Substitutions in a minibinder against NADH-quinone oxidoreductase subunit C

The target is NADH-quinone oxidoreductase subunit C from Desulfurellales.

Target sequence: MTNEELFEKIQSKFGEYIVEHDTFRNELSVTIKKEKLHEFMQFLHDDSELKFDYLVMMTAVDFPKREERFDLVYELRSIPHKMIMRVKTRTKEDEAVDSVCDIWHSANWDERETYDMFGIKFNNHPDLRRILMPEDWEGYPLRKDYPLKGKPEDDVWLDKHLPEGQIKKPRHTRMP

Starting binder sequence: GTITFSDEETGLTATVIMEPFYDEDGDPFWRYIIIITDEDGNELHRLQMVVQGDDPKDINKLIEYARSLIEPVANQ

Structure prediction before any mutation:
């Protein structure tokens, strides 16, 4: 199934809820309204022509100035049909997103880490707690507004491992 | 930048990667990757997070988080 055929199938059932779509380096990306995320993901997993049975990884992207502050990006593979795609959804800082760990068990840990780092809550997650951080740790470390430590006073590790000025002119990099 | 450290008790190694990039519109981002490997170099765990902006997050907090992952990963 081509990316065009894949998108046409998706659009025929979920077109009302699709925010945008894109194809980059032969990989379809679909952004779906979060209110339909779980239903859409279940469809992608169960449909006999699709069978996206493997969640490769989940990534959160923080856009501190955007009203819908967070993107959630899911990299999916269909092992039976040898297909790949990305699903994206957006959420505001104070709003939850439906968990998908009833569909892919690997999402359980990915969602907990996302909660730890950004405070994004997941509806129906069986064990959504701050398990990987100390109970008294304040804030969410990867939010832009997390209090910055002062300059590293003398962490030799940081100095040795940070690349010097190698940010080139814009390159097109696929977000996960 | 890349920082690597090992835990003697578990034998696991944590690798913390911070890399800048730009999207199609030229907006700046930082990608953060934490990888936990065993003594043979097999990847046991990975997470990736992205933040829009020019300024990187405090790497020390990412290192602390990577250290906090070692025991849970060793016990999975």
């Amino acid at each position: 199934m081509t990316n065009e055929e894949l998108f046409e199938k998706i659009q025929s059932k979920f077109g009302e809820y699709i925010v945008e779509h894109d194809t980059f380096r032969n990989e379809l990306s679909v952004t779906i309204k979060k209110e339909k995320l779980h239903e859409f993901m279940q469809f992608l997993h169960d449909d006999s022509e699709l069978k996206f049975d493997y969640l490769v990884m989940m990534t959160a992207v923080d856009f501190p100035k955007r009203e819908e502050r967070f993107d959630l990006v899911y990299e999916l593979r269909s092992i039976p049909h040898k297909m790949i795609m990305r699903v994206k959804t957006r959420t505001k800082e104070d709003e939850a997103v439906d968990s998908v760990c009833d569909i892919w068990h690997s999402a359980n840990w990915d969602e907990r880490e996302t909660y730890d780092m950004f405070g994004i809550k997941f509806n129906n997650h069986p064990d959504l707690r701050r398990i990987l951080m100390p109970e008294d740790w304040e804030g969410y470390p990867l939010r832009k507004d997390y209090p910055l430590k002062g300059k590293p006073e003398d962490d030799v590790w940081l100095d040795k491992h940070l690349p010097e000025g190698q940010i080139k002119k814009p390159r097109h990099t696929r977000m996960p | 930048g890349t920082i690597t450290f090992s835990d003697e008790e578990t034998g696991l190694t944590a690798t913390v990667i911070m890399e800048p990039f730009y999207d199609e519109d030229g907006d700046p981002f930082w990608r953060y990757i934490i990888i936990i490997t065993d003594e043979d170099g097999n990847e046991l765990h990975r997470l990736q997070m992205v933040v829009q902006g020019d300024d990187p997050k405090d790497i020390n907090k990412l290192i602390e988080y990577a250290r906090s992952l070692i025991e849970p990963v060793a016990n999975q």

All structures and binding effects described here are predicted by computation, and none has been measured.

Is predicted binding increased, decreased or unchanged by the binder substitutions Asp58 to Glu and Lys61 to Ala? Asp58, in a loop, grazes target Lys149, while Lys61, in the helix, rests on target Trp137 and Tyr146. Predicted binding is greatly decreased relative to the start, which remains the running best. The variant cannot be placed reliably on the target. Alanine may be too short to reach the two aromatic rings, although Glu58 could also contribute.

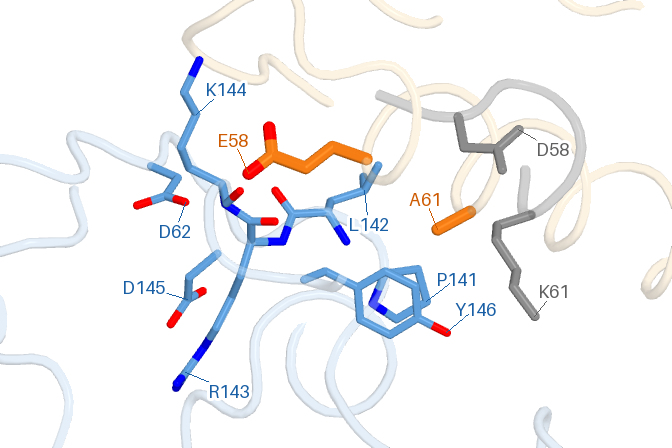
Lys61 to Ala and Asp58 to Glu near target Leu142 and Tyr146, with old side chains gray, new ones orange and target residues blue. Each close-up shows one of several predicted models, with close polar atoms joined by dashes; the discussion ignores those that don't recur across predictions.

How would you characterise the effect of His45 to Leu with Asn60 to His? His45, on the binder's fourth strand, touches target Trp109 and hydrogen-bonds to target Glu113; helical Asn60 brushes target Asp155 and Leu158. The prediction is very unfavourable, with no convincing bound arrangement. Leucine's side chain cannot hydrogen-bond to a carboxylate, a plausible cause, but the two substitutions are not separated.

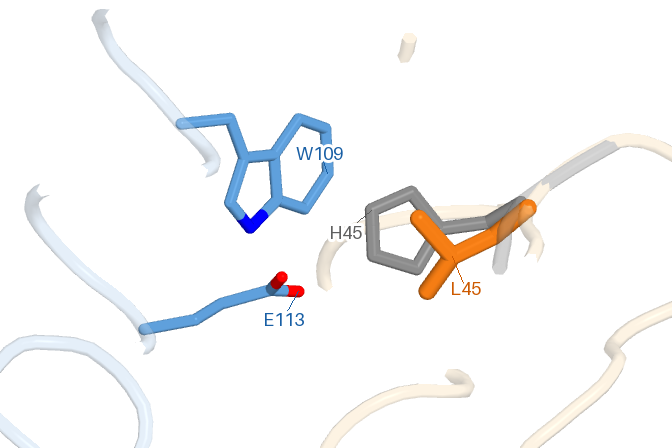
His45 to Leu beside target Trp109 and Glu113.

Would a variant with Tyr22 to Leu and Val51 to Leu be predicted to bind more weakly than the running best, or more strongly? Tyr22, on the binder's second strand, just reaches target Thr173, and Val51, on the fourth, sits against target Asp62, Phe118 and Leu142. Much more weakly, the prediction says, and no dependable complex emerges. Leucine is longer than valine and less inclined to form a strand, so it may fit position 51 poorly. Losing Tyr22 could matter too.

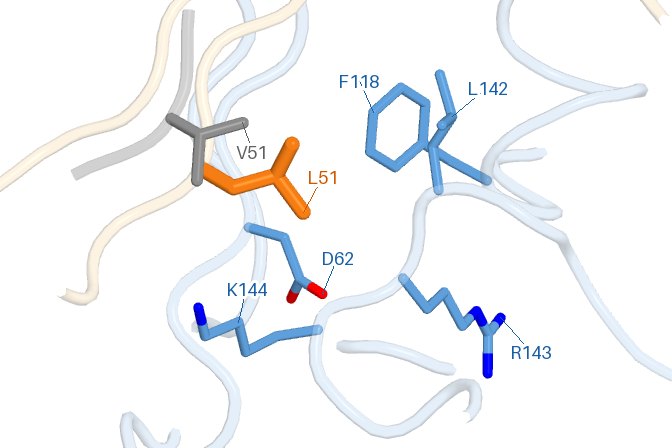
Val51 to Leu among target Asp62, Phe118 and Leu142.

What do Ile17 to Leu and Val50 to Phe do to computed affinity? Ile17, on the binder's second strand, has no lasting target contact. Val50, on the fourth, forms backbone hydrogen bonds with target Ala60 and Asp62 and leans on target Val61. Predicted affinity increases, and this variant becomes the running best. Phe50 keeps those contacts, along with one to target Met175, and adds target Thr59 and Pro176. The broader packing may help, but so may an effect of Leu17 on the binder's fold.

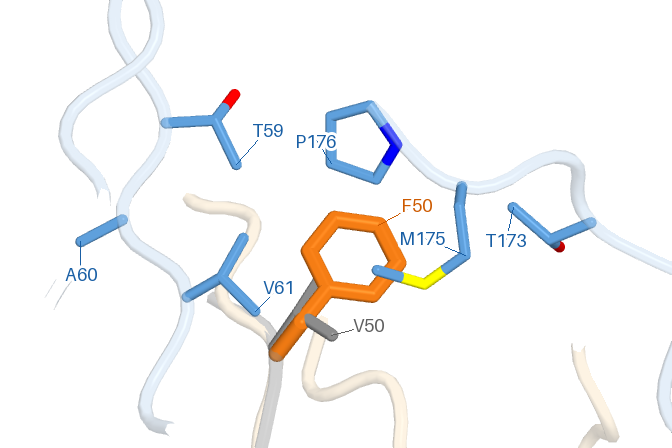
Val50 to Phe with target Thr59, Val61, Met175 and Pro176.

Is it true that Phe50 to Asn with Lys57 to Arg is expected to impair recognition? Binder Phe50 makes the contacts just described, while loop residue Lys57 lies along target Leu142, Arg143 and Lys144, hydrogen-bonding to the backbone of the latter two. True: predicted recognition is severely impaired, and the binder finds no clear position. Asparagine is polar and a poor strand former, so it probably suits the surface at target Val61 badly, though arginine may share the blame.

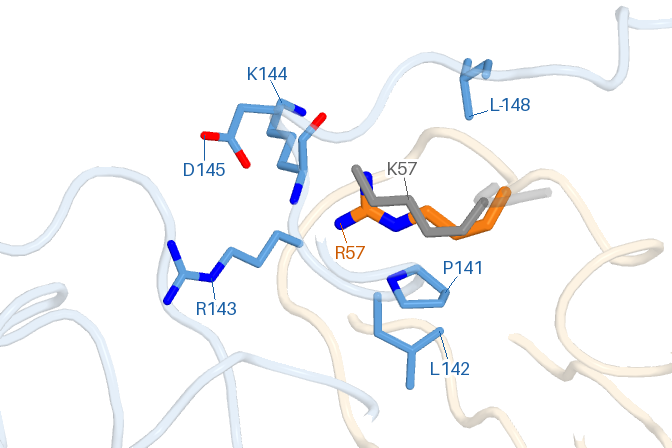
Lys57 to Arg alongside target Leu142, Arg143 and Lys144.

Do Ile3 to Val and Phe50 to Val leave predicted binding increased, decreased or unchanged? In the running best, Ile3 on the first strand skims target Trp157 and Leu162, and Phe50 covers target Thr59, Val61, Met175 and Pro176. Computed binding is increased, giving a running best that carries Val3 and Leu17, with Val50 restored.

Val3 has no persistent target contact, and Val50 keeps the backbone pairing and the contact with target Val61. The binder shifts: its Gln48 gains a hydrogen bond to target Thr59 and its Leu62 meets target Leu142, while its Asp55 loses a salt bridge to target Lys144. This reseating may explain the gain. Neither substitution can be credited alone, but a ring at position 50 appears unnecessary.

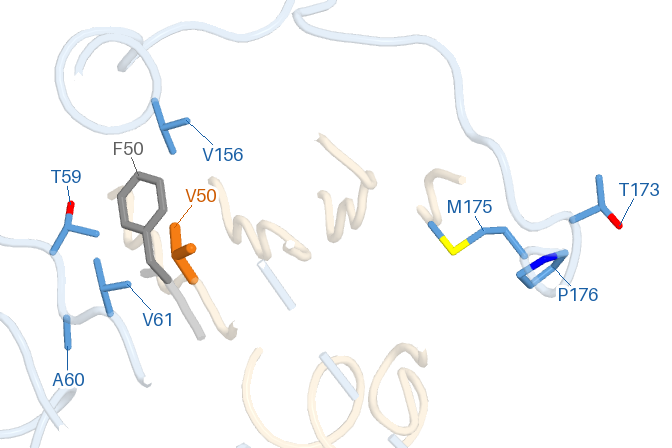
Phe50 to Val with target Thr59, Ala60, Val61 and Met175.

Is Lys57 to Pro favourable, unfavourable or neutral? The binder's lysine still runs along target Leu142 to Lys144, now hydrogen-bonding to the backbone of target Arg143. Unfavourable: modelled binding suffers greatly. Pro57 touches only target Leu142, and the binder moves. Proline restricts the backbone and lacks an amide hydrogen, so it may force this loop into an awkward shape.

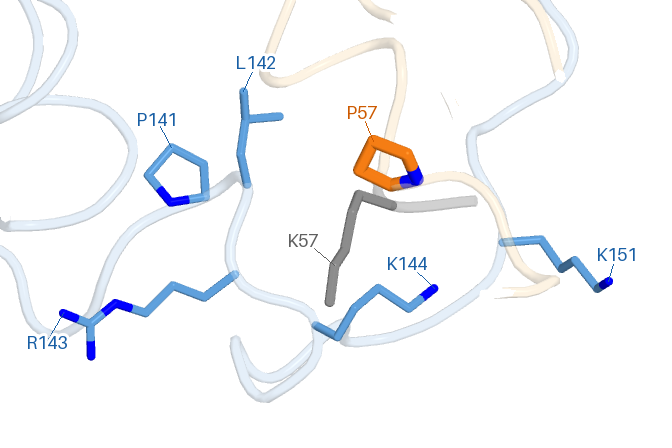
Lys57 to Pro near target Leu142, Arg143 and Lys144.

Is the Ile59 to Leu variant predicted to bind more weakly or more strongly? Ile59 lies in the binder's helix and makes no sustained contact with the target. More weakly, according to the prediction. Leu59 makes no such contact either, yet the binder shifts, its Pro20 leaving target Pro170 and its Met49 leaving target Ala60 and Thr114. The different branching may alter packing within the binder and so disturb the interface indirectly.

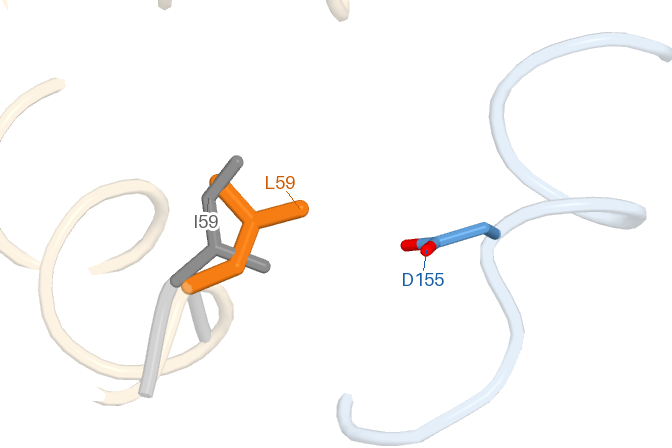
Ile59 to Leu, shown with target Asp155.

How does modelled affinity respond to Asp55 to Glu with Lys57 to His? Both are binder loop positions; Asp55 now has no regular partner, while Lys57 contacts target Leu142 to Lys144. There is no discernible effect on predicted affinity, so the running best stays. In a shifted complex, Glu55 grazes target Lys144, and His57 rests on target Leu142 and hydrogen-bonds to its backbone. The lysine's contacts may be replaceable, or the two substitutions may offset each other.

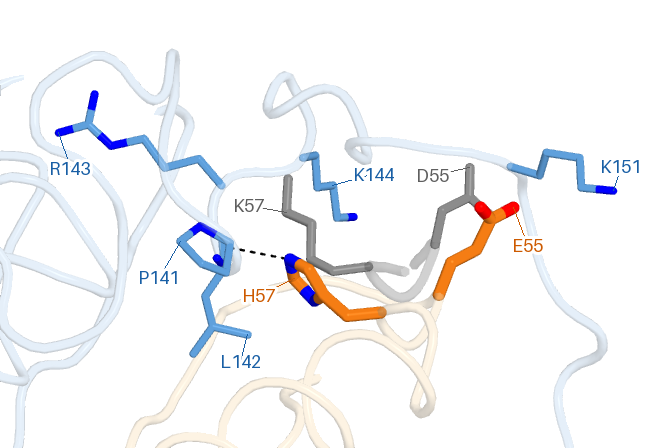
Lys57 to His and Asp55 to Glu near target Leu142 and Lys144.

Is it true or not that Gln52 to His is expected to impair recognition? Gln52, on the binder's fourth strand, pairs with the backbone of target Asp62 and lies against target Phe63. True, recognition is predicted to fall sharply. His52 keeps both contacts, so these do not explain the loss. The binder does shift, parting its Val51 from target Asp62 and its Pro20 from target Pro170. Perhaps a rigid ring is harder to accommodate here than flexible glutamine.

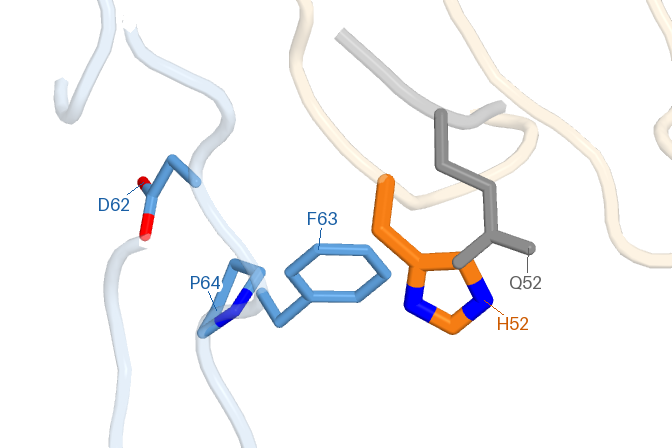
Gln52 to His beside target Asp62, Phe63 and Pro64.

Should computed binding after Lys57 to Ala be classed as increased, decreased or unchanged? This binder lysine spans target Leu142 to Lys144 and hydrogen-bonds to the backbone of target Arg143. Increased, by prediction, and Ala57 joins the running best. Alanine only brushes target Pro141, Leu142 and Lys144 as the binder resettles, so its own contacts hardly explain the gain. It may help by removing a flexible positive side chain from beside target Arg143 and Lys144 without constraining the loop as proline would.

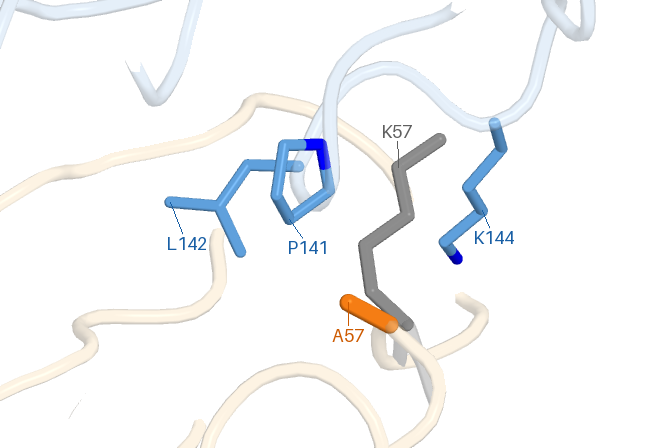
Lys57 to Ala near target Pro141, Leu142 and Lys144.

What sort of effect do Gln52 to Phe and Glu64 to Met have? Binder Gln52 contacts target Asp62 and Phe63, while helical Glu64 has no consistent target contact in the running best. A very unfavourable one is predicted, with no trustworthy placement of the binder. Given the histidine result, a ring at position 52 is the likelier problem, although Met64 is not tested alone.

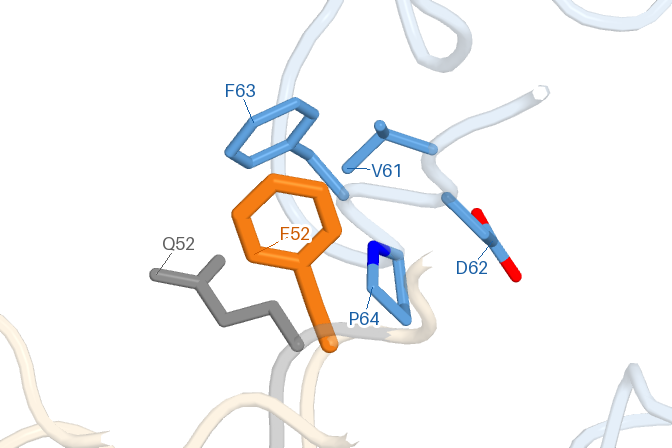
Gln52 to Phe beside target Val61, Asp62, Phe63 and Pro64.

Would Met49 to Ala with Lys61 to Pro make predicted binding weaker or stronger? Met49 reaches from the binder's fourth strand in among target Ala60, Glu113, Thr114, Met117, Phe118 and Leu142; helical Lys61 now only skims target Pro141. Weaker binding is expected. Ala49 retains just target Phe118, and Pro61 meets target Met133 and Pro141. As the binder shifts, its His45 loses packing against target Trp109 and Glu113, and its Tyr65 hydrogen-bonds to those two instead of target Asp116. Emptying a largely hydrophobic pocket is a likely cost, and proline may also strain the helix.

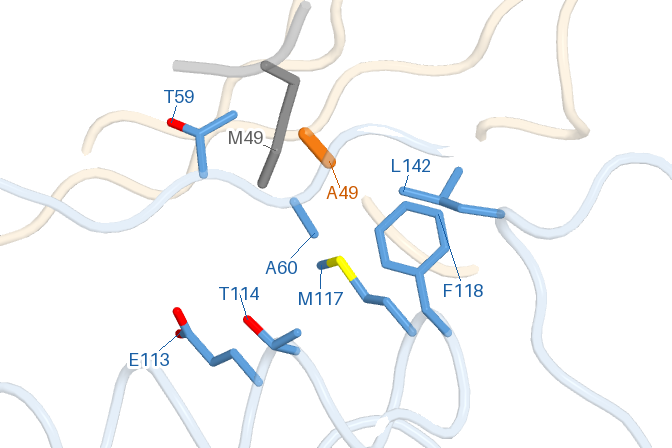
Met49 to Ala among target Ala60, Thr114, Met117, Phe118 and Leu142.

What is the effect on predicted affinity of His45 to Tyr with Asp55 to Glu? Binder His45 sits against target Trp109 and hydrogen-bonds to target Glu113, and binder Asp55 lightly touches target Lys144. Computed affinity decreases steeply, leaving no well-defined complex. Since Glu55 appeared earlier in a neutral variant, suspicion falls on tyrosine, which may be too long to reproduce histidine's hydrogen bond.

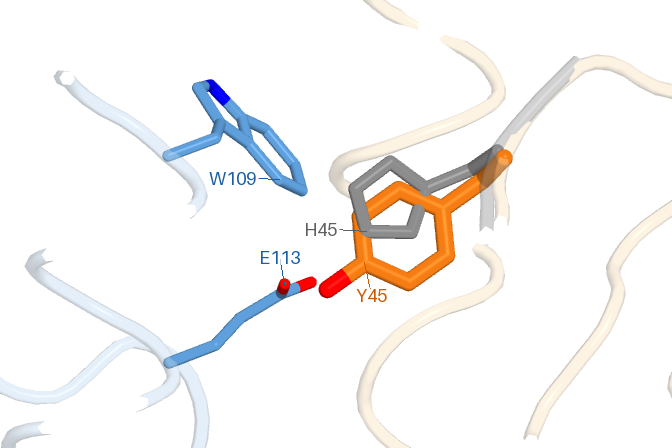
His45 to Tyr beside target Trp109 and Glu113.

Is it true that Phe29 to Asp with Glu64 to His would impair modelled recognition? Phe29, on the binder's third strand, lies against target Phe63, whereas binder Glu64 has no stable partner on the target. True: the predicted impairment is large, and where the binder would sit is uncertain. Replacing an aromatic ring with a short, charged group probably removes useful hydrophobic packing, though a role for His64 cannot be excluded.

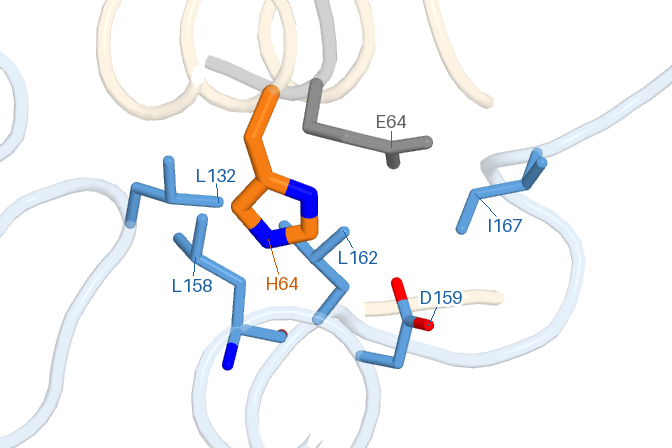
Glu64 to His, shown with target Leu132, Leu158 and Leu162.

The best design overall carries Ile3 to Val, Ile17 to Leu and Lys57 to Ala. It is predicted to bind far better than the start, with a confidently modelled interface.

Its sequence: GTVTFSDEETGLTATVLMEPFYDEDGDPFWRYIIIITDEDGNELHRLQMVVQGDDPADINKLIEYARSLIEPVANQ

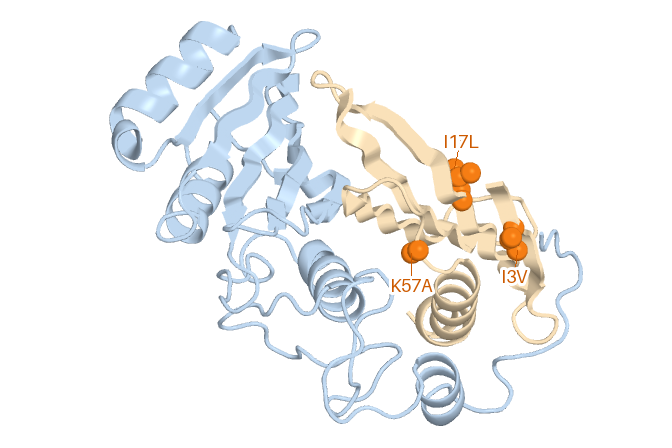
The whole final complex, with the target pale blue, the binder pale orange and side chains that differ from the start as orange spheres.

What, then, does this target want from a binder? The predictions favour a strand whose backbone, at binder positions 50 and 52, pairs with target Ala60 and Asp62. Along it, they favour histidine at 45 facing target Glu113, a long hydrophobic methionine at 49 reaching target Met117 and Phe118, compact valines at 50 and 51, and glutamine at 52. Binder Phe29 supplies a ring against target Phe63. From the helix, binder Tyr65 hydrogen-bonds to target Asp116, and binder Pro72 and Val73 cover target Trp109, though no variant tests these three.

The predictions also favour a small alanine at binder position 57 and keeping isoleucine at 59. They argue most directly against proline at 57 and histidine at 52. Less certainly, because the substitutions came in pairs, they discourage replacing His45, shortening Met49, lengthening Val51, or putting aspartate at 29, asparagine at 50 or phenylalanine at 52.